# An antibody Fv against a PqqD family protein

The target is a PqqD family protein from Myxococcia, possibly a single domain of it.

Target sequence: MGTAMPEVSDRRVPRRKDTLTHEVTDTDEVVIYDSNGPQLLVLNDMAAGIWLMIDGKRTIDDITGEIVNHVEAECATVTRDVLAFLGQLEQRKLIAWQEAT

Starting Fv: VH: QVQLVQSGAEMKKPGSSVKVSCKASGGTLNNRIVDWVRQAPGQGLEWMGGINTKDGTTKYAEKFQGRLTITADRATNTAYMELSSLRFEDTAIYYCARGLGRFIKSNNFVYWGQGTLVTVSS VL: DIVMTQSPLSLPVTPGEPASISCRSNQSLLKNGSNSFLNWYLQRPGQSPQVLIYFITNRFPGVPDRFSGSGSGTDFTLKISRVEAEDVGVYYCMQSVQLPVTFGPGTKVDIK

A model of the two together, with the target as the first chain:
């Protein structure tokens, strides 16, 4: 297995699966759909914010920095939550990765 | 779907005041940023000020400081602006706008009211 | 105050062709080293503004994928890959990186 990974920056770039759409509810929840199926997820709070920032251009560091700019939360907490949520999305095959340009 | 419904058009004389309401339905103004933006006839958009409805903090553009008051009533899900000492150049359409709730520290103007025409004439 | 400018101010377009609107700020819109809020709005005649693009690149739900935003720092672009008749109206960029919130002067898009 490889050596220690970089700890300070995360240049991975997530992008949404092409067939996903979403709606925003009256309470600002984000509801994710695949065009071929029922609702997949209902996101609120930080998860909704993270998902809205997944655009195939922002790195994980970019997403984290923007969240910190707009909510009251410690940077370490935001970093952990971003990584955990992206991991959940990846496991469900709702995102894929590309390298930042 | 969140809808912002504003009070009706107003005809005002110079030196008077106007109070415009902005009521949300299908959603809430609570714990959000609500902004007021105006548009003079044939002109662009001008931010006037906003309120953070979580703690009641207000921010005003400098040119309106002293004559603009923005308030919100949590019980009625309604925000207000009051502009005093009206001048002819205050003739405009006044819009309220609400941001997404989770970005409470950001003015993001996602949902807009229908606008309220305020005409100031002698 | 951050001054926003737009080019062109008037943009006659042919349906089916691409269109591009430039927005520039006189100060960087980076906050803490990260791109921050620059939004695009469309105001159709007689209507309220509606959000098209927020956080520079994100289409708001329901906005057609022919609209895209890009840029960083002081230079930003809204592109329409294939213009349609319903795209007529005035397009505004807006920064909310620092107060006061400021808008560009608008770009009027009309069909030729």
């Amino acid at each position: 297995m490889g050596t220690a990974m970089p700890e300070v920056s995360d240049r991975r770039v997530p992008r949404r699966k092409d067939t996903l759409t979403h709606e925003v509810t009256d309470t600002d929840e984000v509801v994710i759909y695949d065009s071929n199926g029922p609702q997949l997820l209902v996101l609120n709070d930080m998860a909704a914010g993270i998902w809205l920032m997944i655009d195939g251009k922002r790195t994980i560091d970019d997403i984290t920095g923007e969240i910190v700019n707009h909510v009251e939360a410690e940077c370490a907490t935001v970093t952990r939550d971003v990584l955990a949520f992206l991991g959940q999305l990846e496991q469900r095959k709702l995102i894929a990765w590309q390298e930042a340009t | 779907q969140v809808q912002l419904v504003q009070s009706g058009a107003e005809m005002k004389k110079p030196g008077s005041s106007v109070k415009v309401s902005c009521k949300a339905s299908g959603g809430t103004l609570n714990n959000r940023i609500v902004d007021w933006v105006r548009q003079a006839p044939g002109q662009g958009l001008e931010w006037m000020g906003g309120i953070n409805t979580k703690d009641g903090t207000t921010k005003y553009a400098e040119k309106f400081q002293g004559r603009l008051t923005i308030t919100a009533d949590r019980a009625t899900n309604t925000a207000y602006m009051e502009l005093s000492s009206l001048r002819f150049e205050d003739t405009a359409i006044y819009y309220c706008a609400r941001g997404l709730g989770r970005f409470i520290k950001s003015n993001n103007f996602v949902y807009w009211g229908q606008g309220t025409l305020v005409t100031v004439s002698s | 105050d951050i001054v926003m400018t737009q080019s062109p101010l008037s943009l006659p377009v042919t349906p089916g062709e691409p269109a591009s609107i430039s927005c520039r700020s006189n100060q960087s819109l980076l906050k803490n080293g990260s791109n921050s809020f620059l939004n695009w709005y469309l105001q159709r005649p007689g209507q309220s503004p509606q959000v098209l693009i927020y956080f520079i690149t994100n289409r708001f739900p329901g906005v057609p994928d022919r609209f895209s935003g890009s840029g960083s720092g002081t230079d930003f672009t809204l592109k329409i890959s294939r213009v349609e008749a319903e795209d007529v109206g005035v397009y505004y960029c807006m920064q909310s990186v620092q107060l006061p919130v400021t808008f560009g002067p608008g770009t009027k898009v009309d069909i030729k």

Structures and outcomes here are computed, and experiments might show different effects. Antibody residues carry H: (heavy) or L: (light) and are numbered sequentially along each chain; unprefixed residues are the target's.

In the starting design, H:Arg32 and H:Arg98 form salt bridges with Asp28, while CDR-H3 reaches across Gly49 and Leu52 to His70, Val71 and Glu72. CDR-L1 lies against the helix bearing Glu66, Asn69 and His70, and CDR-L2 meets Leu52, Met53, Asp55 and Arg58. Each variant is made from, and compared with, the best design so far, called the reference.

## 1. H:L100N

H:Leu100, in CDR-H3, rests against Asp28. The computed result of substituting asparagine is much weaker binding. No reliable pose emerges, so new contacts cannot be assigned. Leucine may shield the neighbouring salt bridges or support the loop in a way a polar amide cannot.

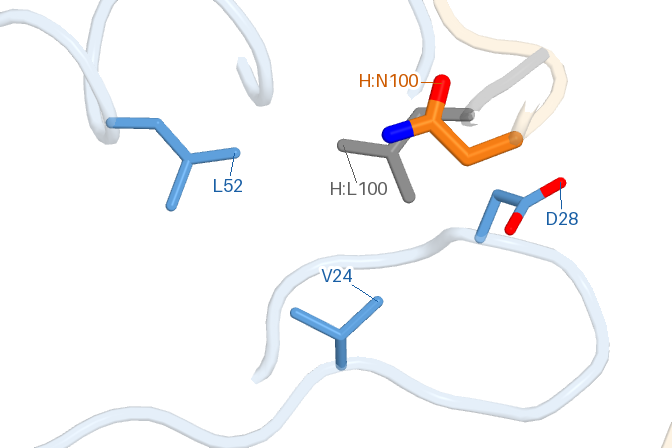
H:L100N near Val24, Asp28 and Leu52, with the old side chain gray, the new one orange and target residues blue. Dashes in these pictures mark polar contacts in a single prediction; the text follows the consensus of the predictions, so the two can differ.

## 2. L:S34R

L:Ser34, in CDR-L1, lies against Glu66. In the model, arginine here appears to compromise binding. Its placement is uncertain, but the result suggests that a long, positively charged side chain is not enough to exploit this acidic helix.

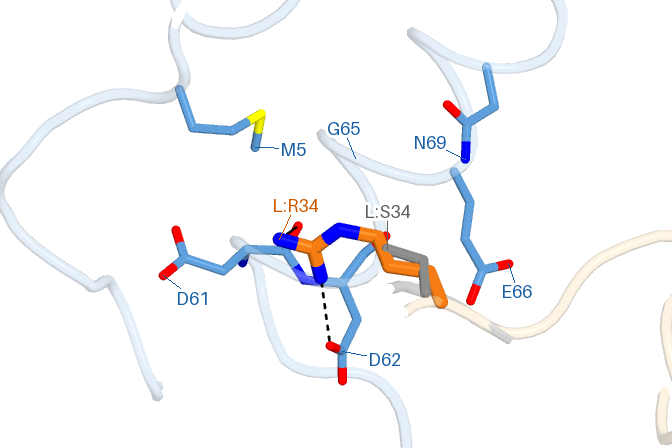
L:S34R near Asp61, Asp62, Gly65, Glu66 and Asn69.

## 3. L:S34H

The same serine, beside Glu66, now becomes histidine. This variant is predicted to bind more tightly and becomes the reference. L:His34 contacts Asp61 and Gly65. Glycine leaves the helix surface exposed, and a flat, polar ring probably covers it well while tolerating the surrounding acids.

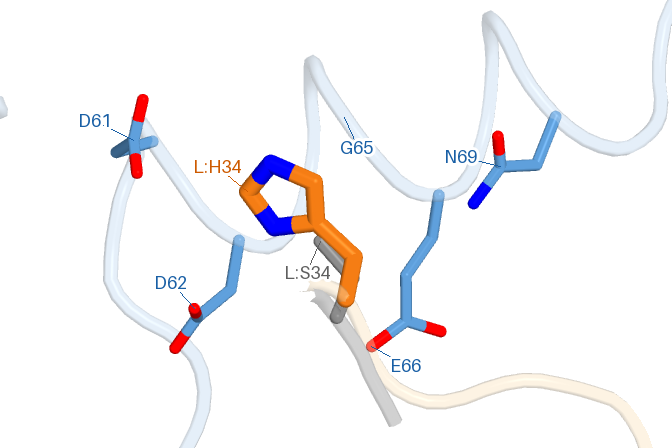
L:S34H near Asp61, Gly65 and Glu66.

## 4. H:F103M

H:Phe103, in CDR-H3, touches Gly49, Leu52, His70 and Val71. Replacing it with methionine destabilizes the modelled complex. Only the His70 contact survives, and H:Leu100 and H:Arg102 lose Asp28, although L:Asn58 gains a hydrogen bond to Arg58. A flexible chain seems to fill this space less well than a broad ring.

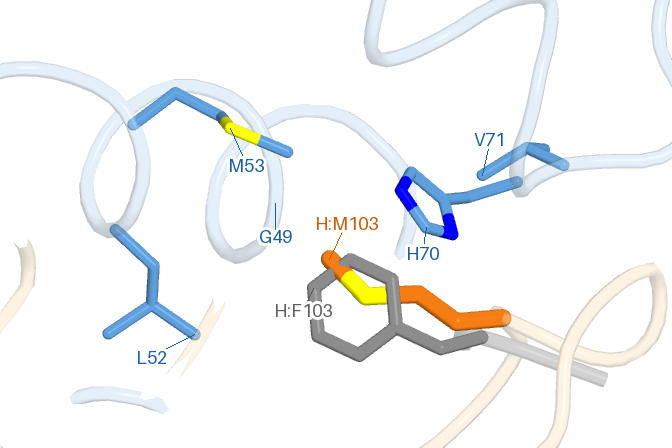
H:F103M near Gly49, Leu52, His70 and Val71.

## 5. L:S36T

L:Ser36, in CDR-L1, only grazes His70. With threonine, computed binding is far weaker. L:Thr36 contacts both Asn69 and His70, and H:Arg102 trades Asp28 and Ala48 for a salt bridge with Asp45. H:Phe103 and L:His34 also gain contacts. These changes do not readily explain so large a loss, though the extra bulk may disturb the fit.

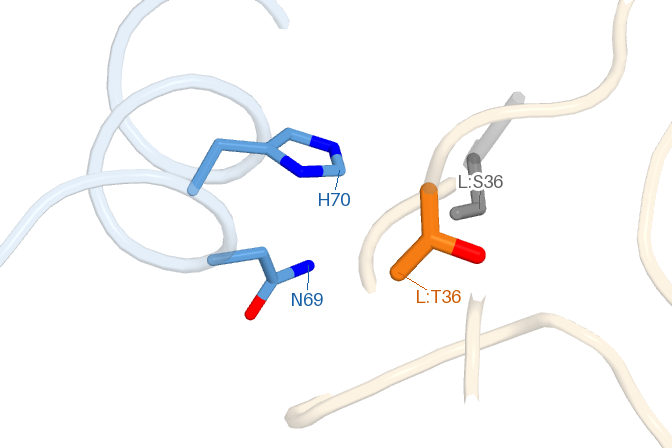
L:S36T beside Asn69 and His70.

## 6. L:H34V

L:His34 covers Asp61 and Gly65. Valine in its place appears to compromise predicted binding severely, and no dependable pose results. A branched, nonpolar side chain plausibly suits this acidic surface poorly, offering neither histidine's flat face nor serine's hydroxyl.

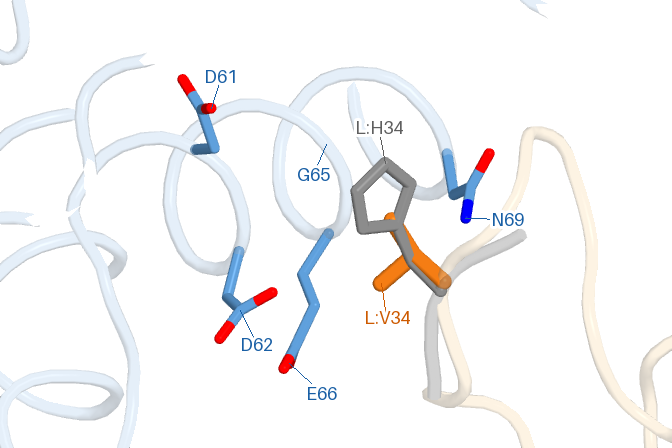
L:H34V near Asp61, Gly65 and Glu66.

## 7. H:G101Y

H:Gly101, in CDR-H3, hydrogen-bonds to Asp28 through its backbone. The tyrosine variant is expected to bind less tightly than the reference. H:Tyr101 merely brushes Asp28, and H:Arg102 loses its hydrogen bond and packing there too. The bulky ring likely keeps this stretch of loop from settling against the aspartate.

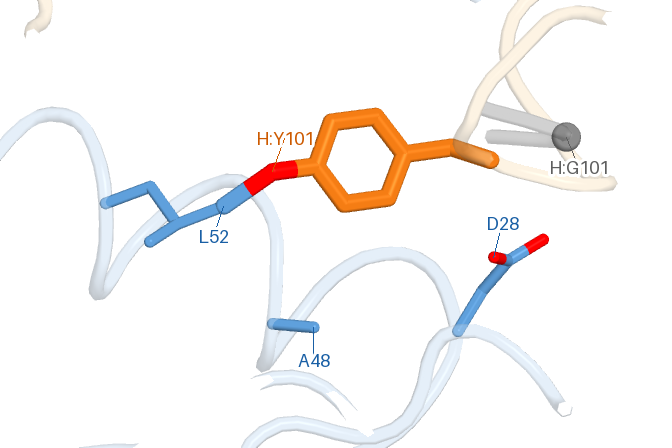
H:G101Y near Asp28, Ala48 and Leu52.

## 8. H:G27F

H:Gly27, in CDR-H1, makes marginal contact with Asp26. Phenylalanine here strongly destabilizes the predicted complex. The ring does lie against Asp26, but three contacts disappear: H:Leu100 with Asp28, H:Phe103 with Val71, and L:Pro61 with Glu23. A carboxylate is a poor partner for a nonpolar ring, and accommodating one may displace the Fv.

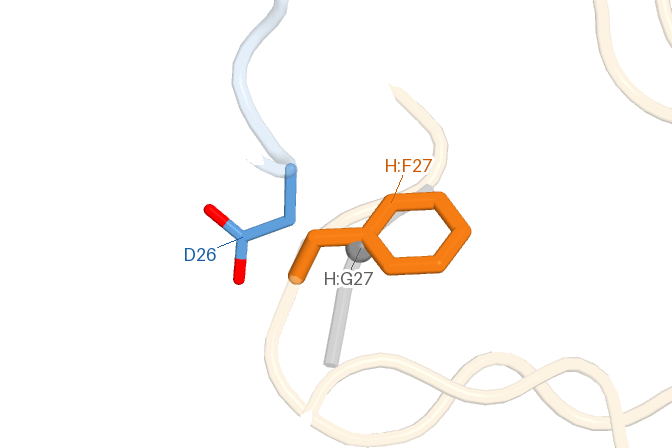
H:G27F beside Asp26.

## 9. L:S36N

L:Ser36, at the edge of His70, now becomes asparagine. The calculation gives much weaker binding and no trustworthy pose. Since threonine also fares badly, the position probably has little room for anything larger than serine, even a polar residue.

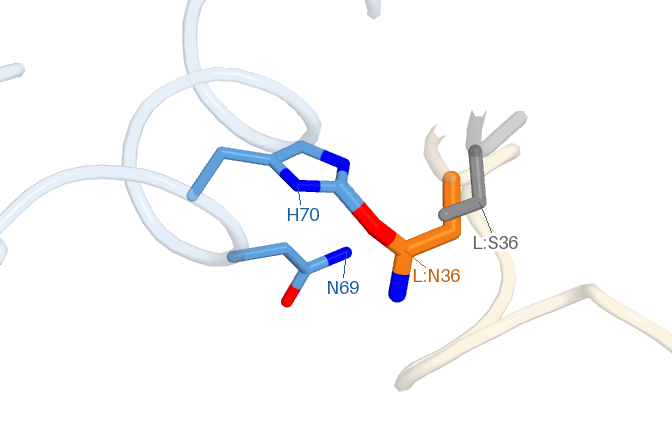
L:S36N beside Asn69 and His70.

## 10. H:R102F

H:Arg102, in CDR-H3, contacts Asp28 and Ala48 and hydrogen-bonds to the Asp28 backbone. Phenylalanine appears to boost modelled binding, and the mutation joins L:S34H in the reference. The ring touches Asp28, Asp45, Ala48, Gly49 and Leu52. Elsewhere, H:Arg32 gains a hydrogen bond to the Thr27 backbone and L:Phe60 reaches Val24. Covering the nonpolar patch around Gly49 apparently outweighs the lost charge and hydrogen bond.

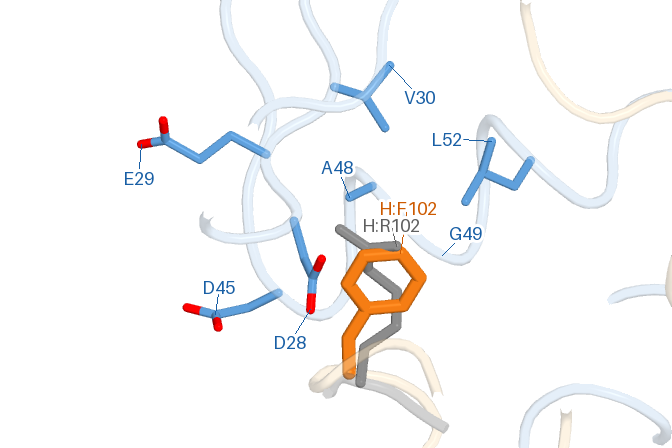
H:R102F near Asp28, Asp45, Ala48, Gly49 and Leu52.

## 11. H:G101K

H:Gly101, with its backbone bond to Asp28, now becomes lysine. This variant is predicted to bind more tightly and is carried forward. H:Lys101 keeps that bond, lies along Asp28 and forms a salt bridge with Asp45. Unlike tyrosine, a slender chain can evidently pass one aspartate and deliver its charge to the other. It may also restore charge removed by H:R102F, though lysine is tested only on that background.

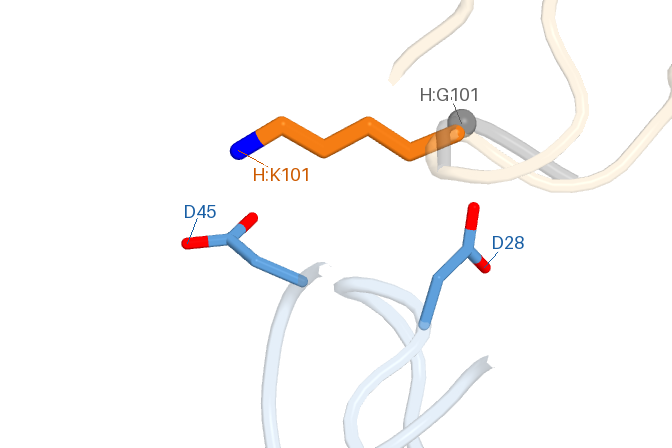
H:G101K beside Asp28 and Asp45.

## 12. L:Y54R

L:Tyr54, a framework residue, rests on Leu52 and hydrogen-bonds to its backbone. Arginine destabilizes the computed complex. It scarcely reaches Leu52, while L:Asn58 loses its bond to Arg58 and L:Phe60 leaves Val24. Tyrosine probably suits this spot because it supplies both a ring for the leucine and a well-placed hydroxyl.

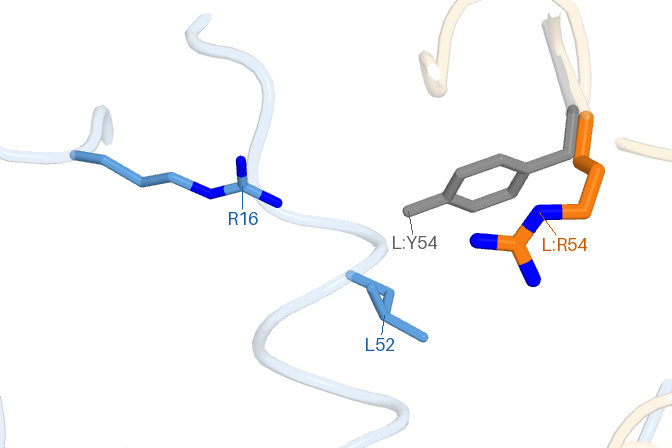
L:Y54R near Arg16 and Leu52.

## 13. L:N58Y

L:Asn58, in CDR-L2, hydrogen-bonds to Arg58 and the Leu52 backbone. Computed binding is weaker with tyrosine. The new residue contacts Leu52, Met53 and Asp55 and bonds to the Met53 backbone, but both original bonds vanish. L:Ser36 also loses Glu66 and His70, and L:Phe37 loses Asn69, suggesting that the larger ring is accommodated at the expense of CDR-L1.

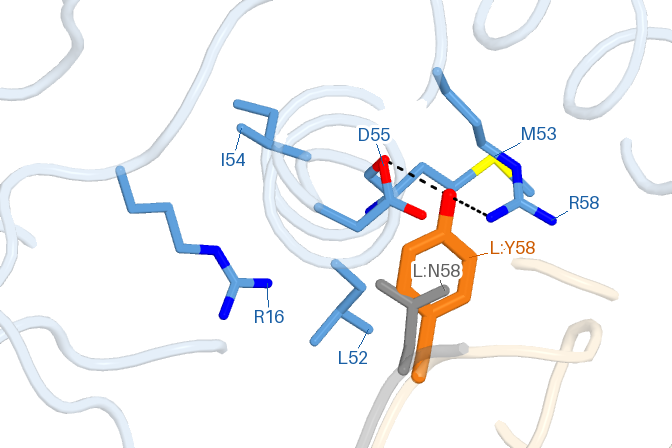
L:N58Y near Leu52, Met53, Asp55 and Arg58.

## 14. H:F103P

H:Phe103 now sits against Gly49, His70 and Val71. Proline appears to compromise predicted binding heavily. It retains only His70, and the pose shifts. H:Ile104 loses its backbone bond with His70, H:Phe102 leaves Ile67, and the salt bridge from H:Lys54 to Glu72 breaks. Like methionine, proline lacks the aromatic surface, and it probably distorts the loop as well.

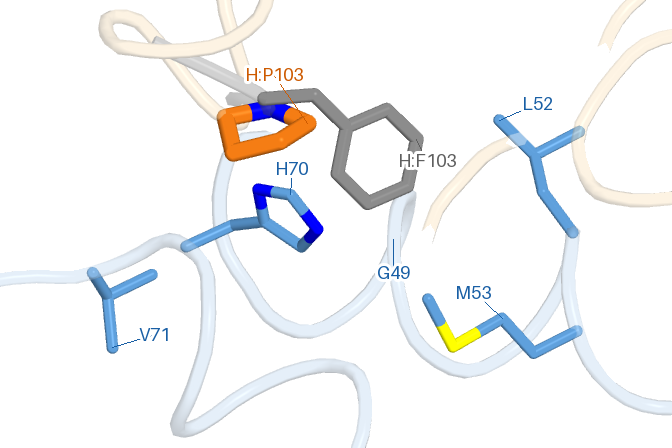
H:F103P near Gly49, His70 and Val71.

## 15. H:K105H

H:Lys105, in CDR-H3, lies along His70, Val71 and Glu72, pairs backbones with His70, and hydrogen-bonds to the Val68 backbone. The histidine variant is expected to bind far less tightly. It preserves these contacts except the Val68 bond, while L:Ser36 loses Glu66 and His70 and L:Phe37 loses Asn69. Lysine's charged tip likely caps the exposed carbonyl near the helix end, a role for which histidine is too short and mostly uncharged.

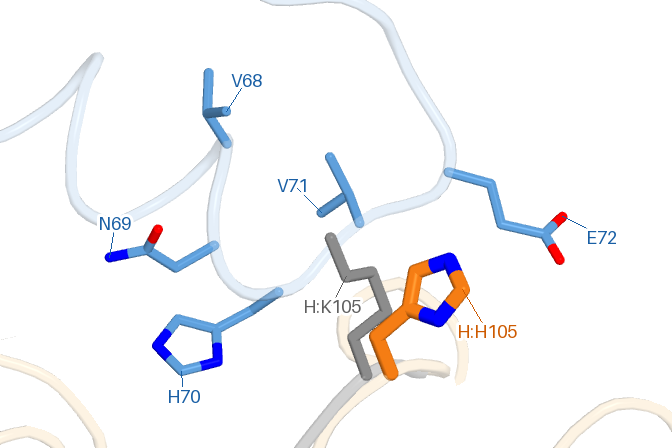
H:K105H near Val68, His70, Val71 and Glu72.

## The final design and what the target favors

The best design is H:G101K + H:R102F + L:S34H. It has a confidently modelled interface and is predicted to bind much better than the start.

Final Fv: VH: QVQLVQSGAEMKKPGSSVKVSCKASGGTLNNRIVDWVRQAPGQGLEWMGGINTKDGTTKYAEKFQGRLTITADRATNTAYMELSSLRFEDTAIYYCARGLKFFIKSNNFVYWGQGTLVTVSS VL: DIVMTQSPLSLPVTPGEPASISCRSNQSLLKNGHNSFLNWYLQRPGQSPQVLIYFITNRFPGVPDRFSGSGSGTDFTLKISRVEAEDVGVYYCMQSVQLPVTFGPGTKVDIK

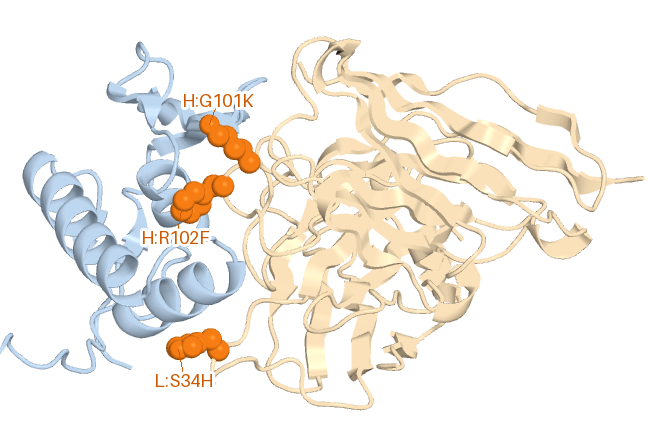
The final complex, with the target pale blue, the Fv pale orange and side chains that differ from the start as orange spheres.

The predictions favor a CDR-H3 that combines charge with aromatic packing. At the acidic end of the site, H:Arg32 and H:Arg98 pair with Asp28, H:Leu100 rests against it, and H:Lys101 reaches Asp45. In the middle, phenylalanines suit the surface around Gly49 and Val71, with H:Phe102 settling toward Met46 and Ile67 and H:Phe103 against His70. Beyond them, backbone pairing with His70 and a long cationic side chain at H:Lys105 hold the helix end.

On the light chain, the models prefer a flat, polar histidine at L:34 over Gly65, a small serine at L:36, and tyrosine at L:54 and asparagine at L:58 for hydrogen bonding to the Leu52 backbone.

They disfavor aromatic bulk at H:27, H:101 and L:58, enlarging L:Ser36, making H:Leu100 polar, and removing the ring of H:Phe103. Positive charge is favored where it finds a specific partner, as at H:101, but arginine is disfavored at L:34 and L:54. New local contacts tend to pay only when the rest of the interface stays in place.